A binder for this site on a GNAT family acetyltransferase from Spirochaetota must negotiate a strongly polar surface. Arginines and glutamates lie close together, interspersed with histidines, a serine and exposed backbone, and covering such groups costs them their contact with water. All structures and binding changes described here come from computational prediction, and none was measured experimentally.

Target sequence: MDIEIRREREDDYRKVEELTREAFWDIHFPGCDEHYLVHVLRSHPDFIPELDYVALVDGKIVGNIMYAKAFVENENGERLEVISFGPVSVLPSYQHKGVGTSLIQHSLRQAMNMGHKVVVIYGHPYNYCKYGFVGAKSLNISDENGRFPYSMLAIEIQKGFLNDHKWKFIPSRVYELDAAESEKFDKTFPKKEKGFKPSQEEFRIACHAYVE

Starting antibody Fv: VH: DVQLQESGPSLVKPSQTLSLTCSVTGDSMTNHKDSWIRKFPGNRLEYMGYVFYDGVTGYNPSLKSRISITRDTSKNQYYLDLNSVTTEDTATYYCANGSMAYWGQGTLVTVSA VL: DIVLTQSPATLSVTPGNSVSLSCRASQSIEEELHWYQQKSHESPRLLIKYATERFSGIPSRFSGSGSGTDFTLSINSVETEDFGMYFCQQLFTRLRTFGGGTKLEIK

This is the structural model for those sequences.
Amino acid sequence: MDIEIRREREDDYRKVEELTREAFWDIHFPGCDEHYLVHVLRSHPDFIPELDYVALVDGKIVGNIMYAKAFVENENGERLEVISFGPVSVLPSYQHKGVGTSLIQHSLRQAMNMGHKVVVIYGHPYNYCKYGFVGAKSLNISDENGRFPYSMLAIEIQKGFLNDHKWKFIPSRVYELDAAESEKFDKTFPKKEKGFKPSQEEFRIACHAYVE
Amino acid sequence: DVQLQESGPSLVKPSQTLSLTCSVTGDSMTNHKDSWIRKFPGNRLEYMGYVFYDGVTGYNPSLKSRISITRDTSKNQYYLDLNSVTTEDTATYYCANGSMAYWGQGTLVTVSA
Amino acid sequence: DIVLTQSPATLSVTPGNSVSLSCRASQSIEEELHWYQQKSHESPRLLIKYATERFSGIPSRFSGSGSGTDFTLSINSVETEDFGMYFCQQLFTRLRTFGGGTKLEIK
């Protein structure tokens, strides 16, 4: 299966929103809001358009990855610019076939070529450690409250910038979605029934899990 | 099919504000950014800036303190204001859609005392 | 800041002959490059999008190639209506930039 990776184009915007809605529907909670995140990311000043990629199979858009700027702040109040990706979406019928791998590897190579230093994400460790991500605690990166979420992962794509400092991750405010606007945006898509999936309970558990 | 049309004054005095309107007809622009471009005498094109559907803008650094781009979605229009103009701002001004496949006809603006 | 350098500045050609126009980027822009034609007293006309994709309604004698830093617009068997200015434009960054242009004129 040949996977093509290219930059997202304006003609792709709605297709990417649809694919994201399909990929995340009922996964974390009944319905989803990740297609709204995709929609508002593109205009946000933290968005990194040079790292906005789609994956194509036989001319069909089947996956997407988007990045935003963020920073980490050390105990001395000094800041280091980092980047974060999310959402990462793959159409359900194309999952587990290398699409997500192609998106992540391509975008990390581009991030390195652009001079980015550290990537911090929230994700299941099983899905990301194969790319060299480690638990953020291993790099002394905590959340804003000084705790180490199970799902917080980081990778140094250039070493020598974190040193031995303690860092707090400060994500972009783009991820603070307006629930009313998200619901309004969702109504522009075909009606889709909300339901239960076991992944919703797994997500609830993971959101309260920390590493000591 | 998208059609764009620039409108505004053809003559502006130095130190004044140049104000132009782009009127858009055809396909909706609600999910796109829209652009202003100008062509100087001597055929040099300059990308001036953009505005997104939600009002977020980006400007060419050479114009940053003088330029403002806004939009009115209800009128399907967006606007260019360029403050404190000089004769160096004499150019043909174009609006273009987000993909830049569709451009207006252009309007020549002369800055002269 | 991405600079696009077009060469030559002027190209003289006899109708029926073929030409190639060059656009070179100061850094890799992948395939994020458009080609435009602009005739006197007209607005720019999109010819080639994303380095290689001919825009709707553009004659097949126009083609684009290249990626990264080096891009070419080719015109097979130039016709009299093809004379005018040609510009490249990068779309790699939000603030787009244009090349300085190539004038195609009758020999």
């Amino acid at each position: 299966m040949d996977i093509e990776i290219r930059r997202e184009r304006e003609d792709d915007y709605r297709k990417v929103e649809e694919l994201t809605r399909e990929a995340f529907w009922d996964i974390h909670f009944p319905g989803c809001d990740e297609h709204y995140l995709v929609h508002v990311l593109r205009s946000h000043p933290d968005f990194i358009p040079e790292l906005d990629y789609v994956a194509l199979v036989d001319g069909k858009i089947v996956g997407n990855i988007m990045y935003a700027k963020a920073f980490v702040e050390n105990e001395n109040g000094e800041r280091l610019e980092v980047i974060s990706f999310g959402p990462v979406s793959v159409l359900p019928s194309y999952q587990h076939k290398g699409v997500g791998t192609s998106l992540i590897q391509h975008s990390l190579r581009q991030a390195m070529n652009m001079g980015h230093k550290v990537v911090v994400i929230y994700g299941h460790p099983y899905n990301y450690c194969k790319y060299g991500f480690v638990g953020a605690k291993s790099l002394n990166i905590s959340d804003e409250n000084g705790r180490f979420p199970y799902s917080m992962l980081a990778i140094e794509i250039q070493k020598g910038f974190l040193n031995d400092h303690k860092w707090k991750f400060i994500p972009s405010r783009v991820y603070e979605l307006d629930a009313a606007e998200s619901e309004k945006f969702d109504k522009t898509f075909p009606k889709k029934e909300k339901g239960f999936k076991p992944s919703q309970e797994e997500f609830r558990i993971a959101c309260h899990a920390y590493v000591e | 099919d998208v059609q764009l049309q620039e409108s505004g004054p053809s003559l502006v005095k130095p130190s004044q504000t140049l104000s132009l309107t782009c009127s858009v007809t055809g396909d909706s622009m609600t999910n796109h950014k829209d652009s202003w471009i100008r062509k100087f005498p001597g055929n040099r094109l300059e990308y001036m800036g953009y505005v997104f559907y939600d009002g977020v803008t980006g400007y060419n650094p050479s114009l940053k303190s003088r330029i403002s781009i806004t939009r009115d979605t209800s009128k399907n229009q967006y606007y260019l204001d360029l403050n404190s103009v000089t004769t160096e701002d004499t150019a043909t001004y174009y609006c273009a859609n987000g993909s830049m496949a569709y451009w207006g006809q252009g309007t020549l603006v002369t800055v002269s005392a | 800041d991405i600079v696009l350098t077009q060469s030559p500045a002027t190209l003289s050609v006899t109708p029926g002959n073929s030409v190639s126009l060059s656009c070179r980027a100061s850094q890799s822009i992948e395939e994020e490059l458009h080609w435009y034609q602009q005739k006197s007293h007209e607005s720019p006309r999109l010819l080639i999008k994303y380095a290689t994709e001919r825009f709707s309604g553009i004659p097949s004698r126009f083609s684009g190639s290249g990626s990264g830093t080096d891009f070419t617009l080719s015109i097979n068997s130039v016709e009299t209506e093809d004379f005018g200015m040609y510009f490249c434009q990068q779309l790699f960054t939000r603030l787009r930039t244009f090349g300085g242009g190539t004038k195609l004129e009758i020999k």

HC and LC denote the antibody's heavy and light chains, numbered sequentially rather than by an antibody convention. Initially, HC CDR-H2 meets target His39, Arg42 and Ser43, while CDR-H1 and CDR-H3 reach target Glu10. The LC covers target Arg7, Arg9, Tyr53 and the stretch from Arg42 to Glu50. Each variant is built on and compared with the incumbent, the best design up to that point.

## Variant 1: HC Phe52Arg

HC Phe52, in CDR-H2, rests against target Arg42 and Ser43. With arginine in its place, predicted binding is greatly reduced. The complex cannot be modelled reliably, so the new contacts are unknown. The likely cost is the loss of a flat, nonpolar face against the target helix, perhaps compounded by a positive charge beside Arg42.

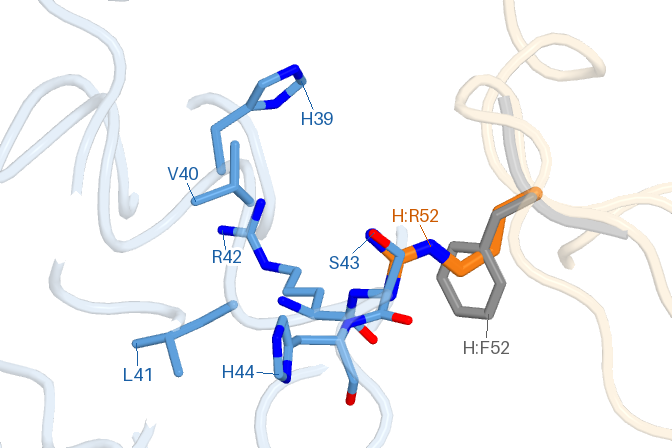
HC Phe52Arg laid onto the earlier design's pose beside target residues His39 to His44, with the old side chain gray, the new one orange and the target blue. Throughout, dashed lines are the polar contacts of just the one model drawn; the description keeps to bonds found in a majority of the models.

## Variant 2: LC Tyr50Gln

This mutation replaces a CDR-L2 ring that lies against target Arg9. It is predicted to weaken binding severely, and no dependable binding orientation emerges. An aromatic ring can support arginine through stacking and cation–π attraction, which a glutamine amide probably cannot match.

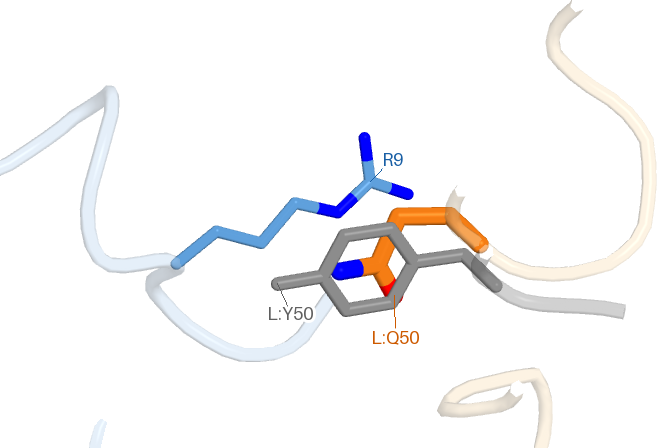
LC Tyr50Gln with target Arg9.

## Variant 3: LC Leu91Trp

LC Leu91, in CDR-L3, only grazes target Arg7. The tryptophan variant is expected to be a far weaker binder, and its placement on the target is uncertain. The bulky indole may not fit without displacing neighboring loop residues that do engage the target.

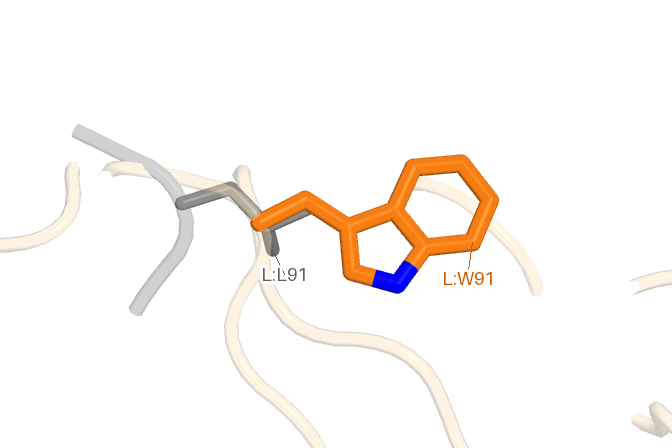
LC Leu91Trp, with no target residue near enough to be drawn.

## Variant 4: HC Ser99Thr

HC Ser99, in CDR-H3, hydrogen-bonds through its backbone to target Glu10. Threonine leaves predicted binding essentially unchanged, and the incumbent stays. Thr99 makes only marginal contact with target Glu10 and Asp11, which suggests that the original bond contributes little and that another small hydroxyl side chain is tolerated.

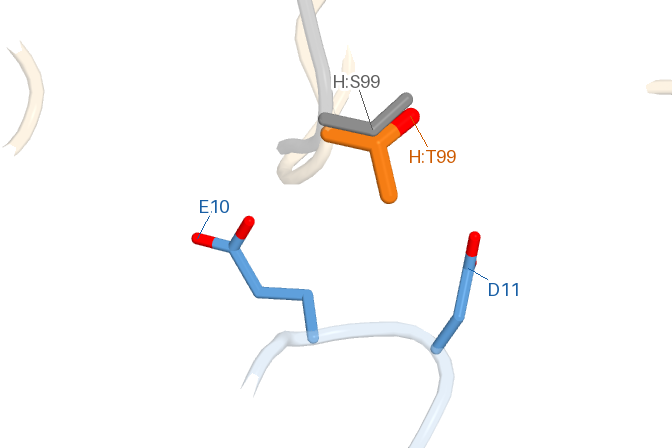
HC Ser99Thr with target Glu10 and Asp11.

## Variant 5: LC Leu91Tyr

Tyrosine now replaces the leucine at the fringe of target Arg7. Predicted binding is reduced, though less than with tryptophan. Tyr91 remains just as peripheral to Arg7, while HC His32 gains contact with target Tyr13. The contacts do not explain the loss, but both results at this position are consistent with limited room for an aromatic ring.

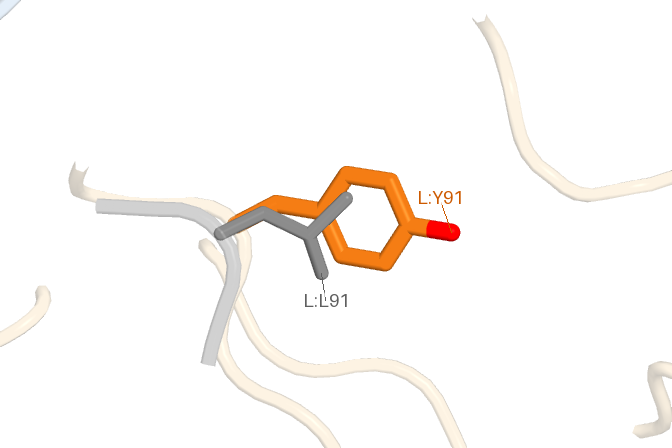
LC Leu91Tyr, with no target residue within drawing range.

## Variant 6: HC Phe52His

Histidine substitutes a smaller, polar ring for the phenyl group lying on target Arg42 and Ser43. This variant is expected to be a much weaker binder, and it yields no trustworthy model of the complex. Since histidine is normally mostly neutral, charge alone is unlikely to explain both mutations here. The size and nonpolar surface of phenylalanine seem to matter.

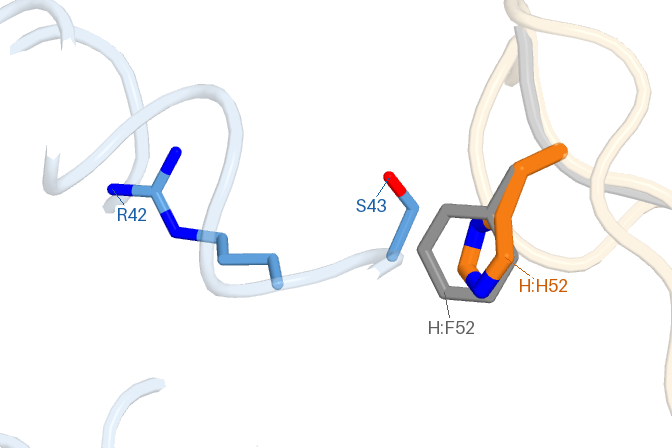
HC Phe52His with target Arg42 and Ser43.

## Variant 7: HC Gly98Glu

HC Gly98, in CDR-H3, just brushes target Glu10. Introducing glutamate is predicted to weaken binding. The new side chain presses against Glu10, bringing like charges together, and HC Tyr53 loses its hydrogen bond to the backbone of target His39. Both crowding and repulsion may contribute.

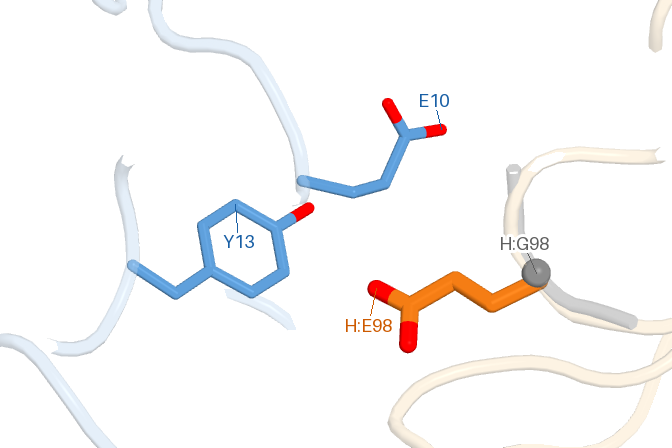
HC Gly98Glu with target Glu10 and Tyr13.

## Variant 8: HC Gly98Ala

Alanine adds only a methyl group to the same glycine beside target Glu10. Predicted binding is reduced. Ala98 sits against Glu10, and LC Arg94 loses its hydrogen bond to the backbone of target His44. Because a neutral side chain also carries a penalty, the position probably needs the small size or backbone freedom of glycine.

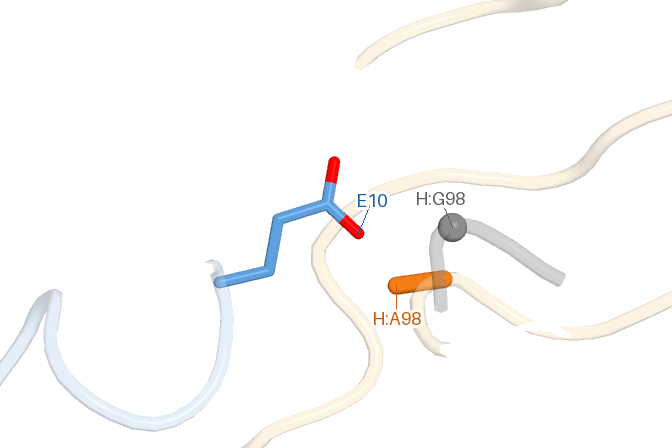
HC Gly98Ala with target Glu10.

## Variant 9: LC Thr93Gly

LC Thr93, in CDR-L3, makes only glancing contact with target Glu50. With glycine, predicted binding is improved, and this variant becomes the incumbent. Gly93 is equally peripheral to Glu50, so the contacts offer no explanation. Removing a β-branched side chain may let the flanking LC Phe92 and Arg94 settle more comfortably on the target.

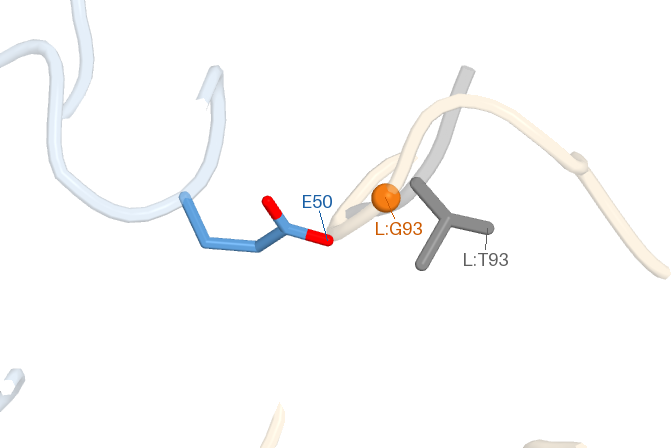
LC Thr93Gly with target Glu50.

## Variant 10: HC Val56Ala

HC Val56, in CDR-H2, leans on target Ser43. Shortening it to alanine is predicted to strengthen binding, and the mutation is carried forward with LC Gly93. Ala56 keeps the Ser43 contact, while LC Arg94 gains a hydrogen bond to the backbone of target Phe47. The smaller side chain may allow the antibody to seat more closely against this helix and the following loop.

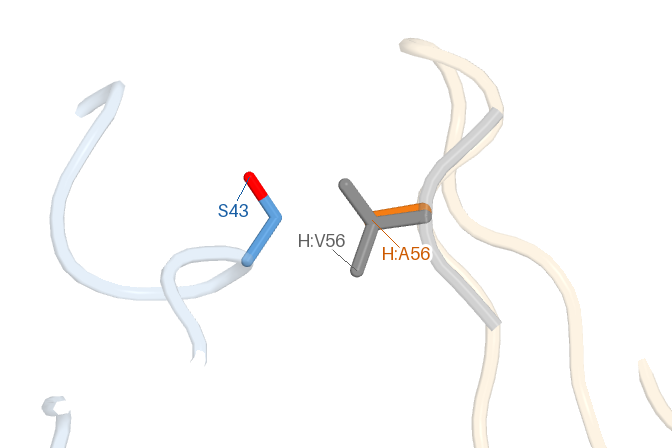
HC Val56Ala with target Ser43.

## Variant 11: HC Gly58Tyr

HC Gly58, further along CDR-H2, has no persistent contact with the target. The tyrosine variant is expected to be a stronger binder and takes over as the incumbent. Tyr58 forms no lasting target contact either, and HC Tyr53 loses its bond to the target His39 backbone. The benefit is thus presumably indirect, perhaps through support of nearby antibody loops.

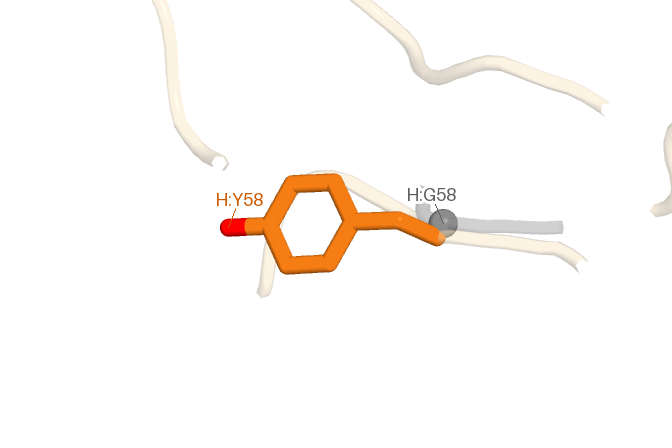
HC Gly58Tyr, with no target residue close enough to be shown.

## Variant 12: HC Ser99Lys

In the current incumbent, HC Ser99 only skims target Glu10. Lysine here is predicted to weaken binding sharply, so the incumbent stands. Lys99 forms a salt bridge with target Asp11, LC Arg96 forms one with target Glu10, and HC Phe52 reaches target Tyr13. However, LC Glu30 loses a salt bridge that it has by now formed with target Arg7. These scattered changes suggest that the long, charged side chain shifts the antibody into a poorer overall fit.

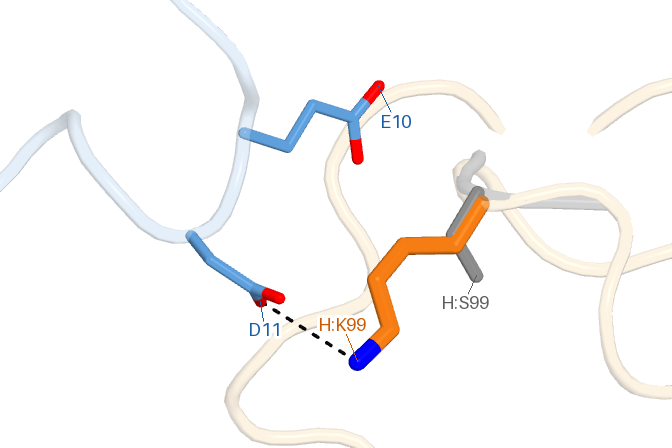
HC Ser99Lys with target Glu10 and Asp11.

## Variant 13: LC Glu53Met

LC Glu53, in CDR-L2, forms a salt bridge with target Arg9. When it becomes methionine, predicted binding is reduced, and the mutation is not kept. Met53 scarcely reaches Arg9. LC Glu31 takes over the salt bridge but comes close to target Glu4, and LC Glu30 loses its pairing with target Arg7. HC Tyr53 regains its bond to the target His39 backbone, but this apparently cannot offset the poorer arrangement of charges.

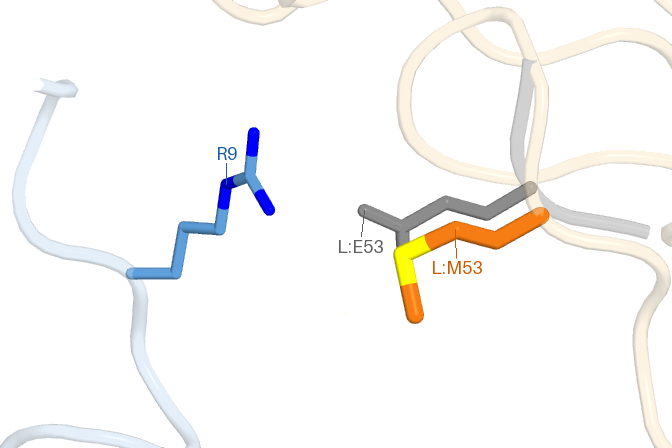
LC Glu53Met with target Arg9.

## Variant 14: HC His32Tyr

HC His32, in CDR-H1, lies against target Glu10 in the incumbent. Predicted binding is about the same with tyrosine, and histidine is retained. Tyr32 preserves the Glu10 contact and extends to target Tyr13. Either ring seems acceptable, and the added contact brings no evident benefit.

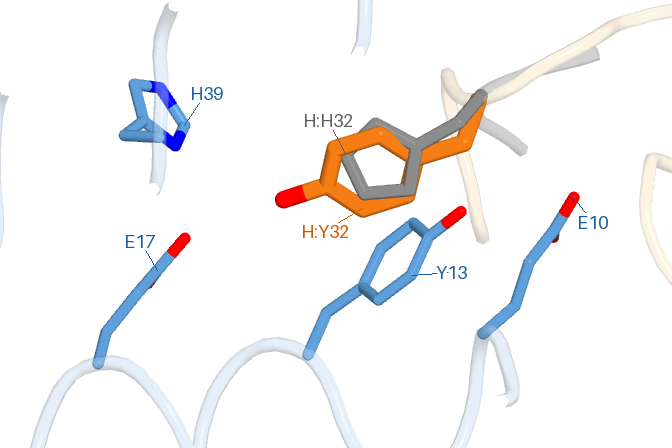
HC His32Tyr with target Glu10, Tyr13, Glu17 and His39.

## Variant 15: HC Asp54Thr

HC Asp54, in CDR-H2, hydrogen-bonds to target Ser43. The threonine variant is expected to be a far weaker binder and is set aside. Thr54 still bonds to Ser43 and also rests against it. HC Phe52 and Tyr53 gain contact with target Tyr13, HC Tyr53 moves its hydrogen bond from the target His39 side chain to the backbone, and the salt bridge between LC Glu30 and target Arg7 disappears. Aspartate may therefore matter for its charge or for shaping the loop, beyond the bond to Ser43.

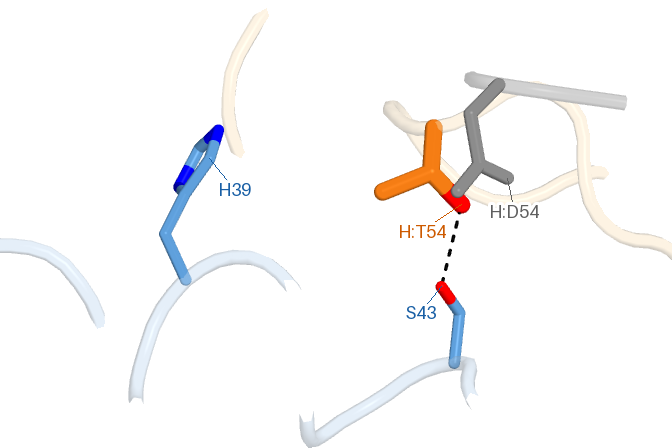
HC Asp54Thr with target His39 and Ser43.

## The resulting design

The best design is variant 11, which combines LC Thr93Gly, HC Val56Ala and HC Gly58Tyr. Its interface is modelled with confidence, and predicted binding is greatly improved over the starting Fv.

Final sequence: VH: DVQLQESGPSLVKPSQTLSLTCSVTGDSMTNHKDSWIRKFPGNRLEYMGYVFYDGATYYNPSLKSRISITRDTSKNQYYLDLNSVTTEDTATYYCANGSMAYWGQGTLVTVSA VL: DIVLTQSPATLSVTPGNSVSLSCRASQSIEEELHWYQQKSHESPRLLIKYATERFSGIPSRFSGSGSGTDFTLSINSVETEDFGMYFCQQLFGRLRTFGGGTKLEIK

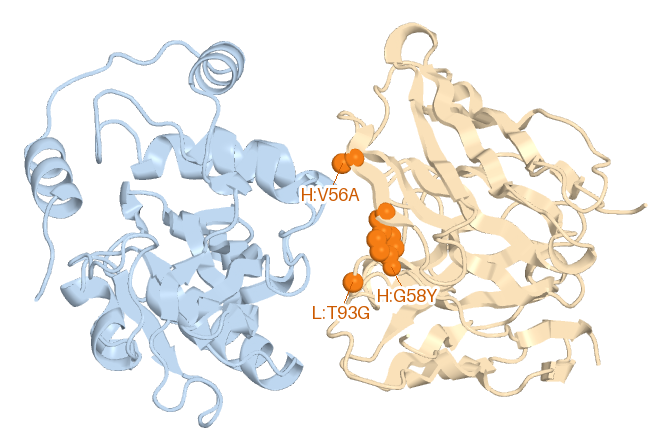
The whole final complex, with the target pale blue, the binder pale orange and side chains that differ from the start as orange spheres.

## What the predictions favor

Around the target's arginines, the predictions favor aromatic faces and well-placed acids: HC Phe52 against Arg42 and Ser43, and LC Tyr50 and Glu53 at Arg9. Target Ser43 is best served by HC Asp54 and a small side chain at HC 56. Other contacts in the final model were not tested by mutation. HC Tyr53 bonds to target His39; LC Glu30, Glu32 and Phe92 surround target Arg7; and LC Arg94 bonds to the backbone of target His44 and Phe47.

At the margins, the predictions favor glycine at HC 98 and LC 93, leucine at LC 91, a small hydroxyl residue at HC 99 and tyrosine at HC 58, with either histidine or tyrosine at HC 32. They argue against polar replacements for HC Phe52 or LC Tyr50, removal of the acids at HC 54 or LC 53, aromatic bulk at LC 91, and any added side chain at HC 98. New salt bridges to target Glu10 and Asp11 are no guarantee of stronger predicted binding, and the gains seen here come from modest contacts or positions off the interface that appear to help the existing contacts fit.